Reshaping an antibody interface with a tRNA-binding domain

The antibody Fv in this study covered a patch of strands and loops on the tRNA-binding domain of the phenylalanine–tRNA ligase beta subunit from Porphyromonas gingivalis. Every structure and binding effect described here was computed, not measured.

Target sequence: RGGLRGLVIGHVLTCEEHPNSDHLHITTVDVGADAPLQIVCGAPNVAAGQKVVVATVGTTLYHGEEEFAIKKSKIRGVESFGMICSEVEIGVGSSNDGTIVLPSDAPVGMPAA

Starting design: VH: QVQLQESGPGLVKPSETLSLTCTVSGFFDIKRLYHWVRQAPGKGLEWLGVIFYYGDTYYNTPFTSRLTISVDTSKNQFSLKLSSVTAADTAVYYCARNENQGIEHWGQGTLVTVSS VL: EIVLTQSPDFQSVTPKEKVTITCRASQSVLSWLHWYQQKPDQSPKLLIKHATTLESGIPSRFSGSGSGTDFTLTINSLEAEDAATYYCQQNLRLPFTFGQGTKLEIK

Co-folded model of the target and the binder:
Amino acid sequence: RGGLRGLVIGHVLTCEEHPNSDHLHITTVDVGADAPLQIVCGAPNVAAGQKVVVATVGTTLYHGEEEFAIKKSKIRGVESFGMICSEVEIGVGSSNDGTIVLPSDAPVGMPAA
Amino acid sequence: QVQLQESGPGLVKPSETLSLTCTVSGFFDIKRLYHWVRQAPGKGLEWLGVIFYYGDTYYNTPFTSRLTISVDTSKNQFSLKLSSVTAADTAVYYCARNENQGIEHWGQGTLVTVSS
Amino acid sequence: EIVLTQSPDFQSVTPKEKVTITCRASQSVLSWLHWYQQKPDQSPKLLIKHATTLESGIPSRFSGSGSGTDFTLTINSLEAEDAATYYCQQNLRLPFTFGQGTKLEIK
Repeated sequence: RGGLRGLVIGHVLTCEEHPNSDHLHITTVDVGADAPLQIVCGAPNVAAGQKVVVATVGTTLYHGEEEFAIKKSKIRGVESFGMICSEVEIGVGSSNDGTIVLPSDAPVGMPAA
Repeated sequence: QVQLQESGPGLVKPSETLSLTCTVSGFFDIKRLYHWVRQAPGKGLEWLGVIFYYGDTYYNTPFTSRLTISVDTSKNQFSLKLSSVTAADTAVYYCARNENQGIEHWGQGTLVTVSS
Repeated sequence: EIVLTQSPDFQSVTPKEKVTITCRASQSVLSWLHWYQQKPDQSPKLLIKHATTLESGIPSRFSGSGSGTDFTLTINSLEAEDAATYYCQQNLRLPFTFGQGTKLEIK
């Protein structure tokens, strides 16, 4: 909506274990923006090198009529500036087993729709 | 053409708040990264913090309790407030805009002296 | 926090010489390493972005190389106007950081 960002294709540059969790990862993700985004991700399959779908801060996601806006968060003491999405989170399927992994040639920074 | 210009008082008393404004000429693209960087006399560049997308911020570790960076898109401005200043905060302060991976646009810088 | 260590801190140089400045990162920054030039009493100016890409308007005698932790800025045939302080900067990981600077002076 007016000035909100949509979903974009991202490239996971780094992926490291969160210091305060055994299932979260701290990632840096290139979305074609001015610098990589730090994103905390709980998906079990997230890894460096993947092409993913990123909801940046200011994106509104919808599940039916329910909406939620992506905002900066602090997850177990680490700032997160977006979300790496699963199929359920963006409404393109029923899987919430992990993050969507796009083909390796997916163009970073382009709309994911 | 993007131009950035710092403004604010050049002299601040110890324990008070240093307050600067950066005016961005032309379109204020809130999707860009906007930085504050400072340089003490005779010293190197020190990154203070950034405004990310639509007003979110991240501050360098030593400044997390004293620094506030904010934006006013209606005035094409972003600002810096640094509280509880000491002589160690005397520096030239630069505002800057990050595009295409690097920091391509820098203000001219403004010297702020912290002195009684 | 990623620490960037430049070498040398200071170098006195003669025109037309090849000058090499290094920047070592405490952990990998991939290629998210940028070089700036700052002349006395001026704002920094971007020279090289993303380790190797020459910024528009920068003379071709400047070049950058490296990836990961070890980076080099080269001035192939130094000119007098290249006397300045040079900084590397990374923006892969927050907080973003600058190297301590390398000052070049003309002999």

Numbering is sequential along each chain, and antibody residues are marked VH or VL. Initially, CDR-H1 and CDR-H3 met the target loop around Asp34, CDR-H2 reached target Lys72 and Phe81, and VL covered target Leu13, Thr14 and Glu16. Each trial modified the best design so far, called the working design.

Relative to the starting design, VL Leu92→Gln with VL Arg93→Lys made a far poorer predicted binder. The leucine had rested against target Leu13, and the arginine had formed a salt bridge with target Glu16. The variant could not be placed reliably, so retaining the positive charge was evidently not enough in this pair.

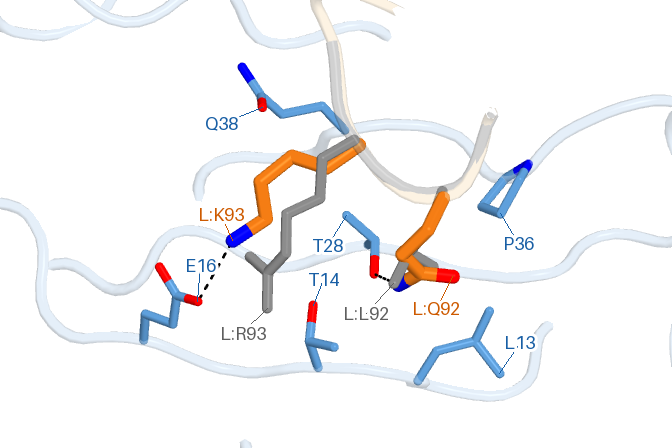
VL Leu92→Gln and Arg93→Lys near target Leu13, Thr14 and Glu16, with old side chains gray, new ones orange and target residues blue. Each close-up shows one of several predicted models, with close polar atoms joined by dashes; the discussion ignores those that don't recur across predictions.

For VH Tyr54→Asp, Asn98→Gln and Glu99→Lys, the result was a large loss of computed binding. VH Asn98 had hydrogen-bonded to the backbone of target Asp34, whereas the other two residues only grazed the target. Glutamine's extra length may have spoiled that bond, but the new pose was too uncertain to tell.

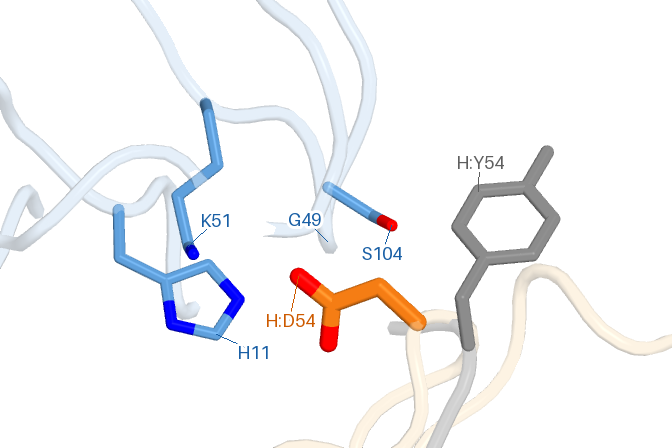
VH Tyr54→Asp with target His11, Gly49 and Lys51, the old binder overlaid on the new pose.

The next trial paired VH Gln101→Asn with VL Trp32→Gln, and the prediction was strongly destabilizing for binding. No dependable complex emerged. VH Gln101 had bonded through its backbone, so the likelier cost was removing the broad tryptophan ring from target Leu13, Asp30 and Pro36.

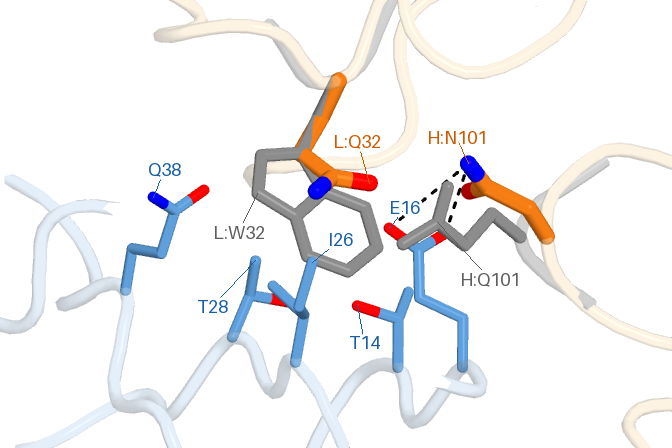
VL Trp32→Gln and VH Gln101→Asn with target Thr14, Glu16 and Thr28, the old binder overlaid on the new pose.

When VH Leu33→Ala and Asn98→Asp were introduced, the modelled complex was far weaker, and its geometry was unresolved. Both original residues had contacted target Asp34. Alanine offered less packing surface, and the new aspartate may have been repelled by that acidic residue.

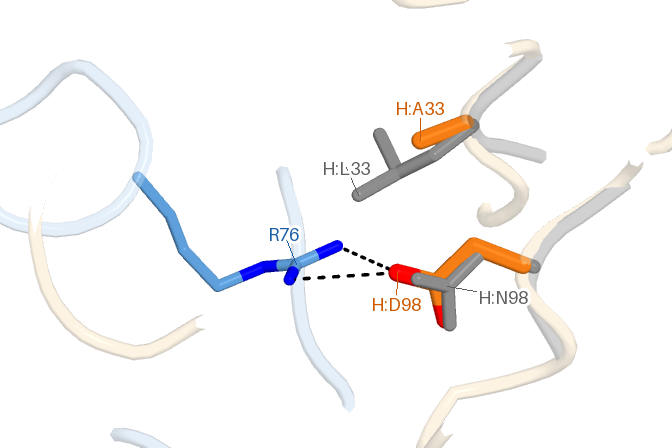
VH Leu33→Ala and Asn98→Asp with target Arg76, the old binder overlaid on the new pose.

In the variant carrying VH Thr57→Phe and VL Leu94→Lys, predicted recognition was poorer. The threonine's backbone had bonded to target Lys72, and the leucine had lain against target Phe81. Neither replacement held a steady contact, and lysine was probably a poor substitute for a hydrophobic partner.

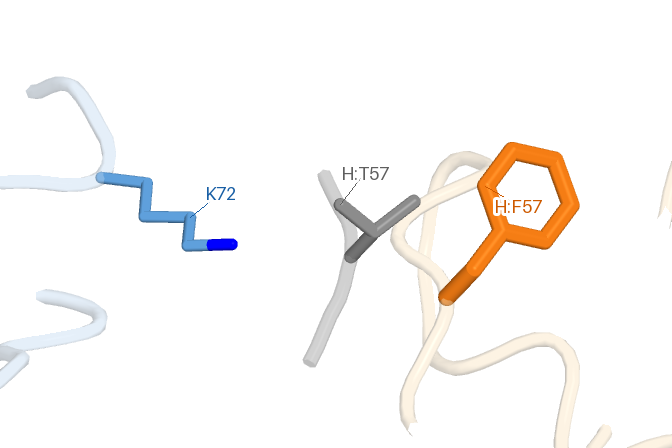
VH Thr57→Phe beside target Lys72.

Compared with the working design, VH Leu33→Ile, Tyr54→Phe and Tyr58→Phe gave a roughly equivalent predicted binder and were not kept. VH Ile33 still contacted target Asp34 and Ala35, though without the backbone hydrogen bond. VH Phe54 leaned on target Val57, and VH Phe58 still met target Glu79 and Phe81, suggesting that neither hydroxyl was essential.

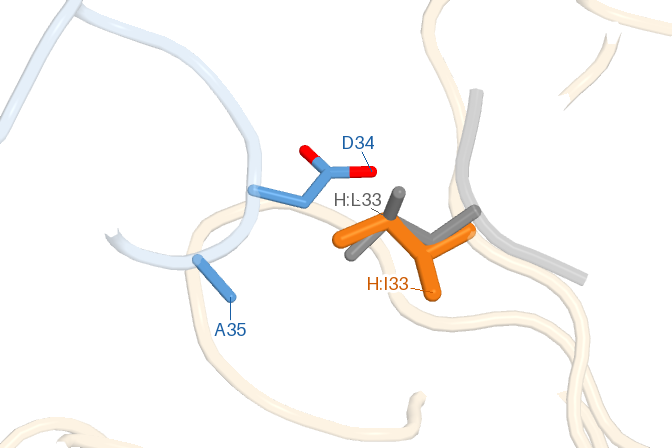
VH Leu33→Ile beside target Asp34 and Ala35.

For VH Asn98→Asp with VL Leu30→Ile, computed binding fell far below that of the working design. The old residues had contacted target Asp34 and Leu13, respectively, and the new ones could not be located reliably. This second loss with VH Asp98 strengthened the suspicion of charge repulsion.

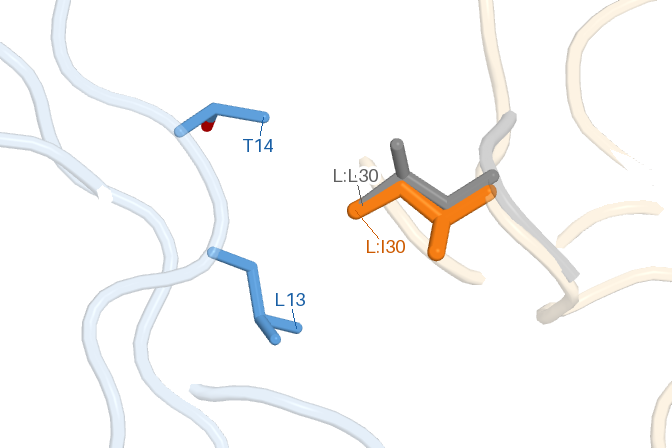
VL Leu30→Ile near target Leu13 and Thr14.

The combination of VH Lys31→Glu, VH Arg32→His and VL Arg93→His was predicted to be probably destabilizing for binding. The arginines' salt bridges to target Asp34 and Glu16 disappeared, although VH His32 hydrogen-bonded to the former. VH Glu31 only skimmed the surface. Mostly uncharged histidines may have matched these acidic sites less well.

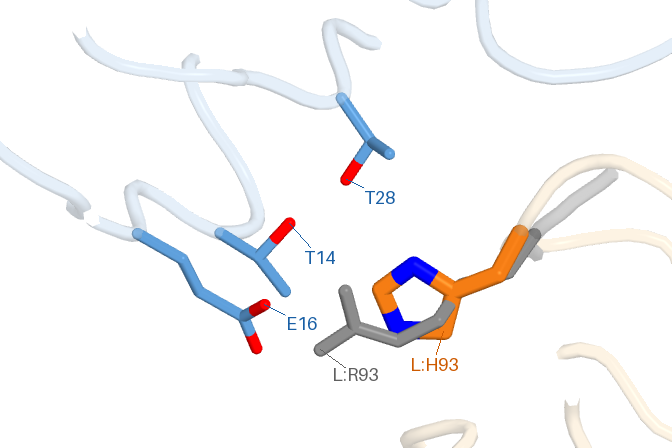
VL Arg93→His near target Thr14, Glu16 and Thr28.

When VH Leu33→Tyr, VH Asn100→Arg and VL Leu30→Ile were introduced, the modelled complex was tighter, and all three entered the working design. VH Tyr33 preserved the leucine's contacts and added a hydrogen bond to the backbone of target Ala35. VH Arg100 gained a backbone hydrogen bond to target Asp34, while VL Ile30 stayed against target Leu13. Either new bond could have contributed.

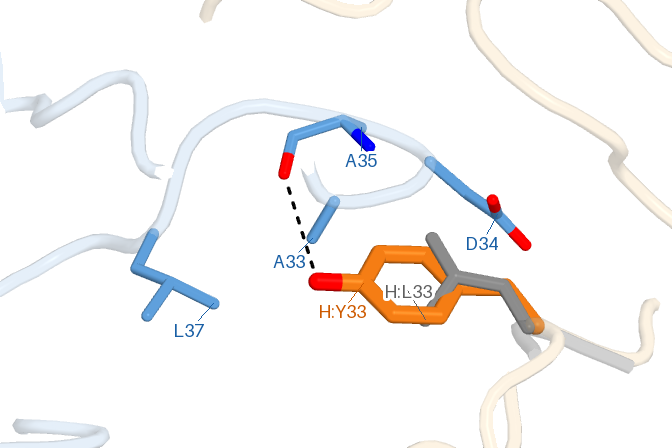
VH Leu33→Tyr beside target Ala33, Asp34 and Ala35.

In the VH Tyr33→Leu and Tyr54→Phe variant, predicted recognition was poorer. VH Leu33 lost both the packing and the hydrogen bond with target Ala35, while the VH 54 ring shifted from target Gly58 to Val57. Because VH Phe54 had appeared in a neutral trial, the reversion to leucine was the likelier cause.

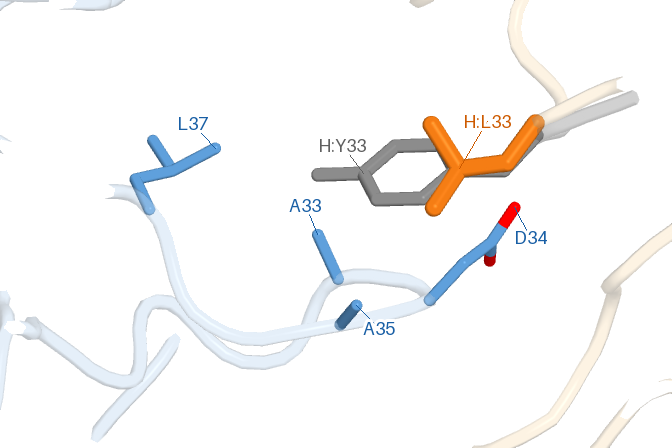
VH Tyr33→Leu beside target Ala33, Asp34 and Ala35.

Relative to the working design, VH Phe52→Tyr with VL Leu92→Thr made a far poorer predicted binder, with no trustworthy pose. The original side chains had touched target Phe81 and Leu13, respectively. As in the first trial, a polar residue at VL 92 accompanied a large loss, suggesting a preference for hydrophobic packing there.

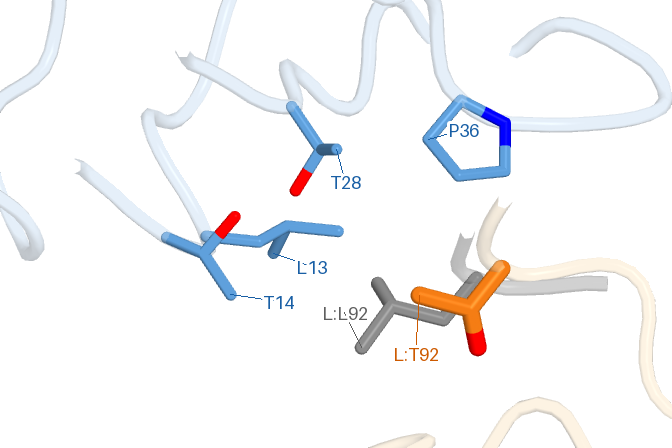
VL Leu92→Thr near target Leu13, Thr14 and Thr28.

For VH Tyr33→Ala, VH Asn98→Asp and VL Arg93→Ile, the result was a steep drop in computed binding. These substitutions replaced two partners of target Asp34 and the salt-bridge partner of target Glu16. The new arrangement was uncertain, and their effects could not be separated.

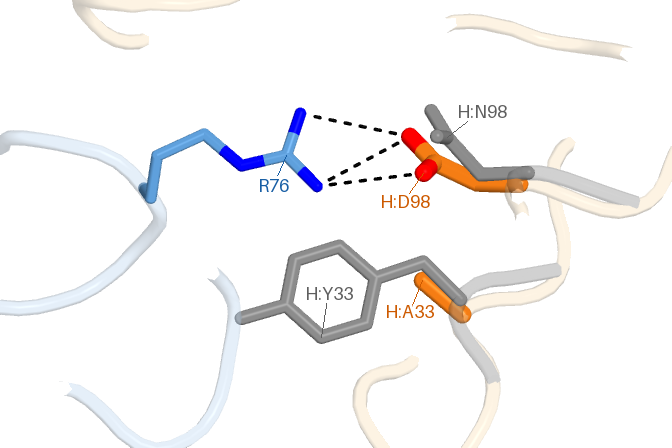
VH Tyr33→Ala and Asn98→Asp with target Arg76, the old binder overlaid on the new pose.

Another trial combined VH Tyr33→Lys, VH Thr57→Gly and VL Trp32→Tyr, and was predicted to destabilize binding greatly. The original rings had together covered target Asp34 through Pro36, and the threonine had bonded to target Lys72. Reduced aromatic packing was a plausible cause, though no reliable structure confirmed it.

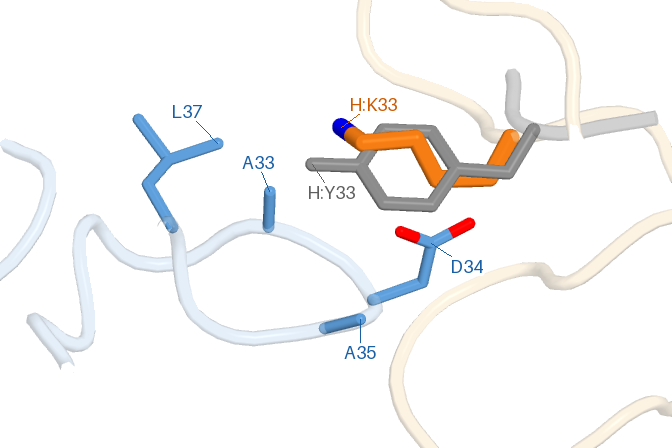
VH Tyr33→Lys near target Ala33, Asp34 and Ala35.

When VH Tyr34→Lys and Gln101→Phe were introduced, the modelled complex was far tighter, and both were carried forward. VH 34 had no steady target contact before or after, and VH Phe101 kept the backbone-to-backbone bond with target Asp34. The benefit seemed indirect: VH Arg100 now formed a salt bridge with target Asp30, lay against target Gly32 and bonded to the backbone of target Ala33. Which substitution encouraged this was unclear.

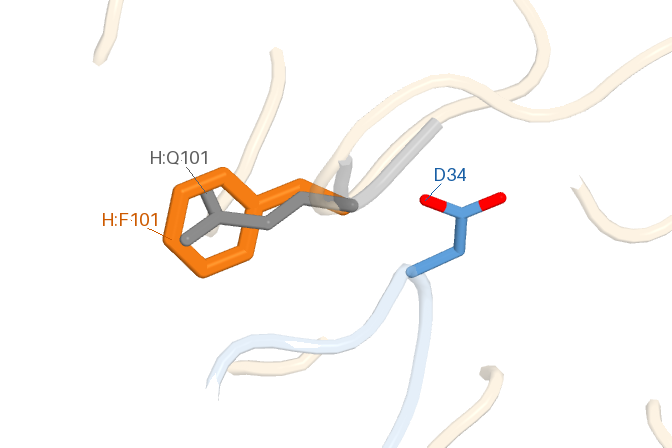
VH Gln101→Phe beside target Asp34.

Against this working design, VH Phe52→Gln with Asp56→Ser made a slightly better predicted binder, and both were kept. The glutamine only brushed target Phe81, where the phenylalanine had packed, while VH 56 exchanged target Lys72 for Phe81. Neighboring VH Tyr53 and Tyr54 gained contacts with target Thr56 and Arg5, so CDR-H2 may have settled a little better.

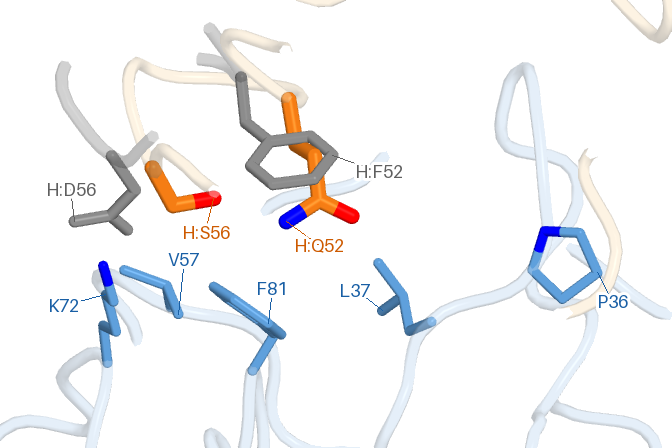
VH Phe52→Gln and Asp56→Ser near target Leu37, Lys72 and Phe81.

For VH Tyr53→Glu and Tyr54→Gly, computed binding was about level with the working design, which was retained. Their contacts with target Thr56 and Arg5 vanished, while VH Gln52 and Ser56 gained contacts with target Phe81 and Lys72. The two rings apparently contributed little, or their neighbors compensated.

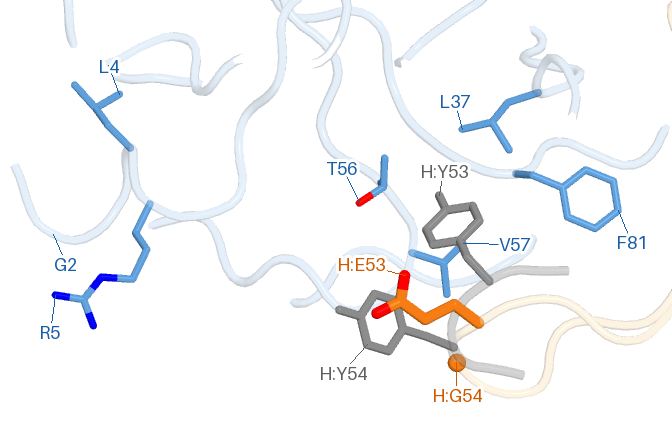
VH Tyr53→Glu and Tyr54→Gly near target Arg5, Thr56 and Val57.

The pairing of VH Tyr33→Val with VL Arg93→Tyr was predicted to be destabilizing for binding. Valine held target Asp34 but no longer reached target Ala33 or Ala35. VL Tyr93 added a contact with target Thr28 but offered target Glu16 a hydrogen bond in place of a salt bridge. Either lost reach or lost charge could have been responsible.

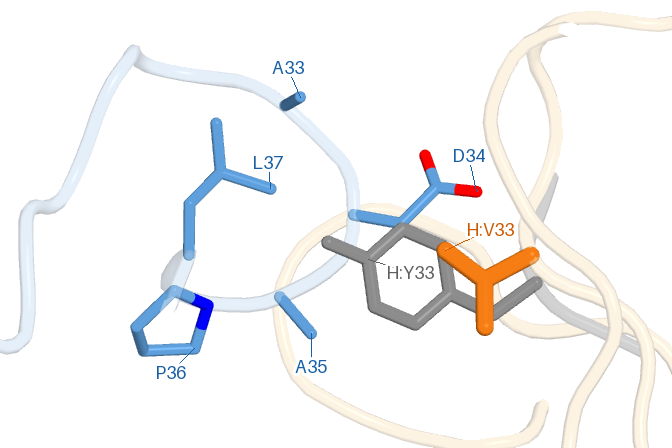
VH Tyr33→Val beside target Ala33, Asp34 and Ala35.

When VH Arg100→Glu and VL Trp32→Leu were introduced, the modelled complex was far weaker and had no well-defined pose. Glutamate reversed the charge that had paired with target Asp30, presumably causing repulsion. Leucine also offered less surface than the ring that had spanned target Leu13, Asp30, Ala35 and Pro36.

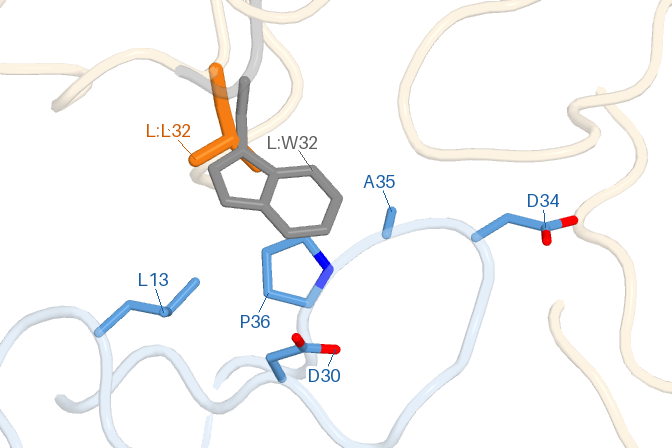
VL Trp32→Leu near target Leu13, Asp30 and Pro36.

In the VH Gln52→Phe, Ser56→Asp and Arg100→Asn variant, predicted recognition was far poorer. VH Phe52 and Asp56 both contacted target Phe81, but VH Asn100 merely grazed target Asp34, losing the arginine's network with target Asp30, Gly32 and Ala33. The first two reversions undid only a slight gain, so most of this loss could be assigned to removing the arginine.

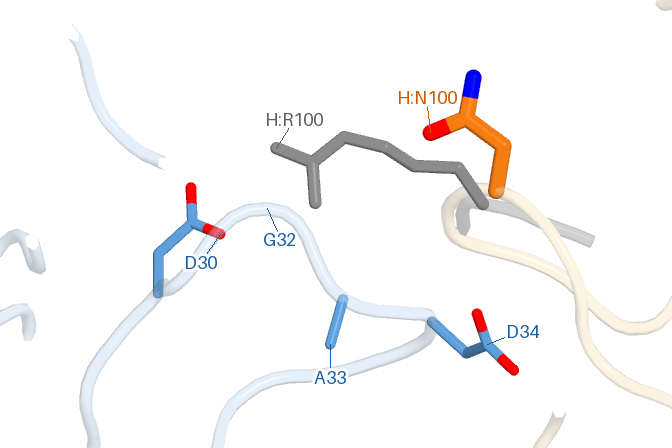
VH Arg100→Asn near target Asp30, Gly32, Ala33 and Asp34.

The best design overall carried VH Leu33→Tyr, Tyr34→Lys, Phe52→Gln, Asp56→Ser, Asn100→Arg and Gln101→Phe, together with VL Leu30→Ile. It was predicted to bind far better than the starting design, and its interface was modelled with confidence.

Final design: VH: QVQLQESGPGLVKPSETLSLTCTVSGFFDIKRYKHWVRQAPGKGLEWLGVIQYYGSTYYNTPFTSRLTISVDTSKNQFSLKLSSVTAADTAVYYCARNERFGIEHWGQGTLVTVSS VL: EIVLTQSPDFQSVTPKEKVTITCRASQSVISWLHWYQQKPDQSPKLLIKHATTLESGIPSRFSGSGSGTDFTLTINSLEAEDAATYYCQQNLRLPFTFGQGTKLEIK

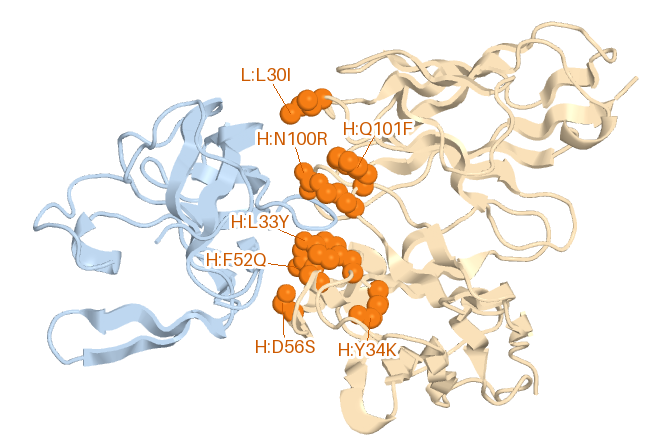
The whole final complex, with the target pale blue, the binder pale orange and side chains that differ from the start as orange spheres.

The predictions favored a binder that gripped the target's acidic stretch from Asp30 to Pro36 with positive charges, aromatic rings and backbone hydrogen bonds. The clearest preference was for arginine at VH 100, which reached target Asp30 once VH Lys34 and Phe101 were present. Combined substitutions also pointed to tyrosine at VH 33, asparagine at VH 98 and tryptophan at VL 32. More tentatively, they favored arginines at VH 32 and VL 93 for target Asp34 and Glu16, and leucines at VL 92 and 94 for target Leu13 and Phe81. VH 53 and 54 tolerated very different side chains. The predictions argued against acidic residues at VH 98 or 100, smaller side chains at VH 33 or VL 32, and polar replacements for those two VL leucines.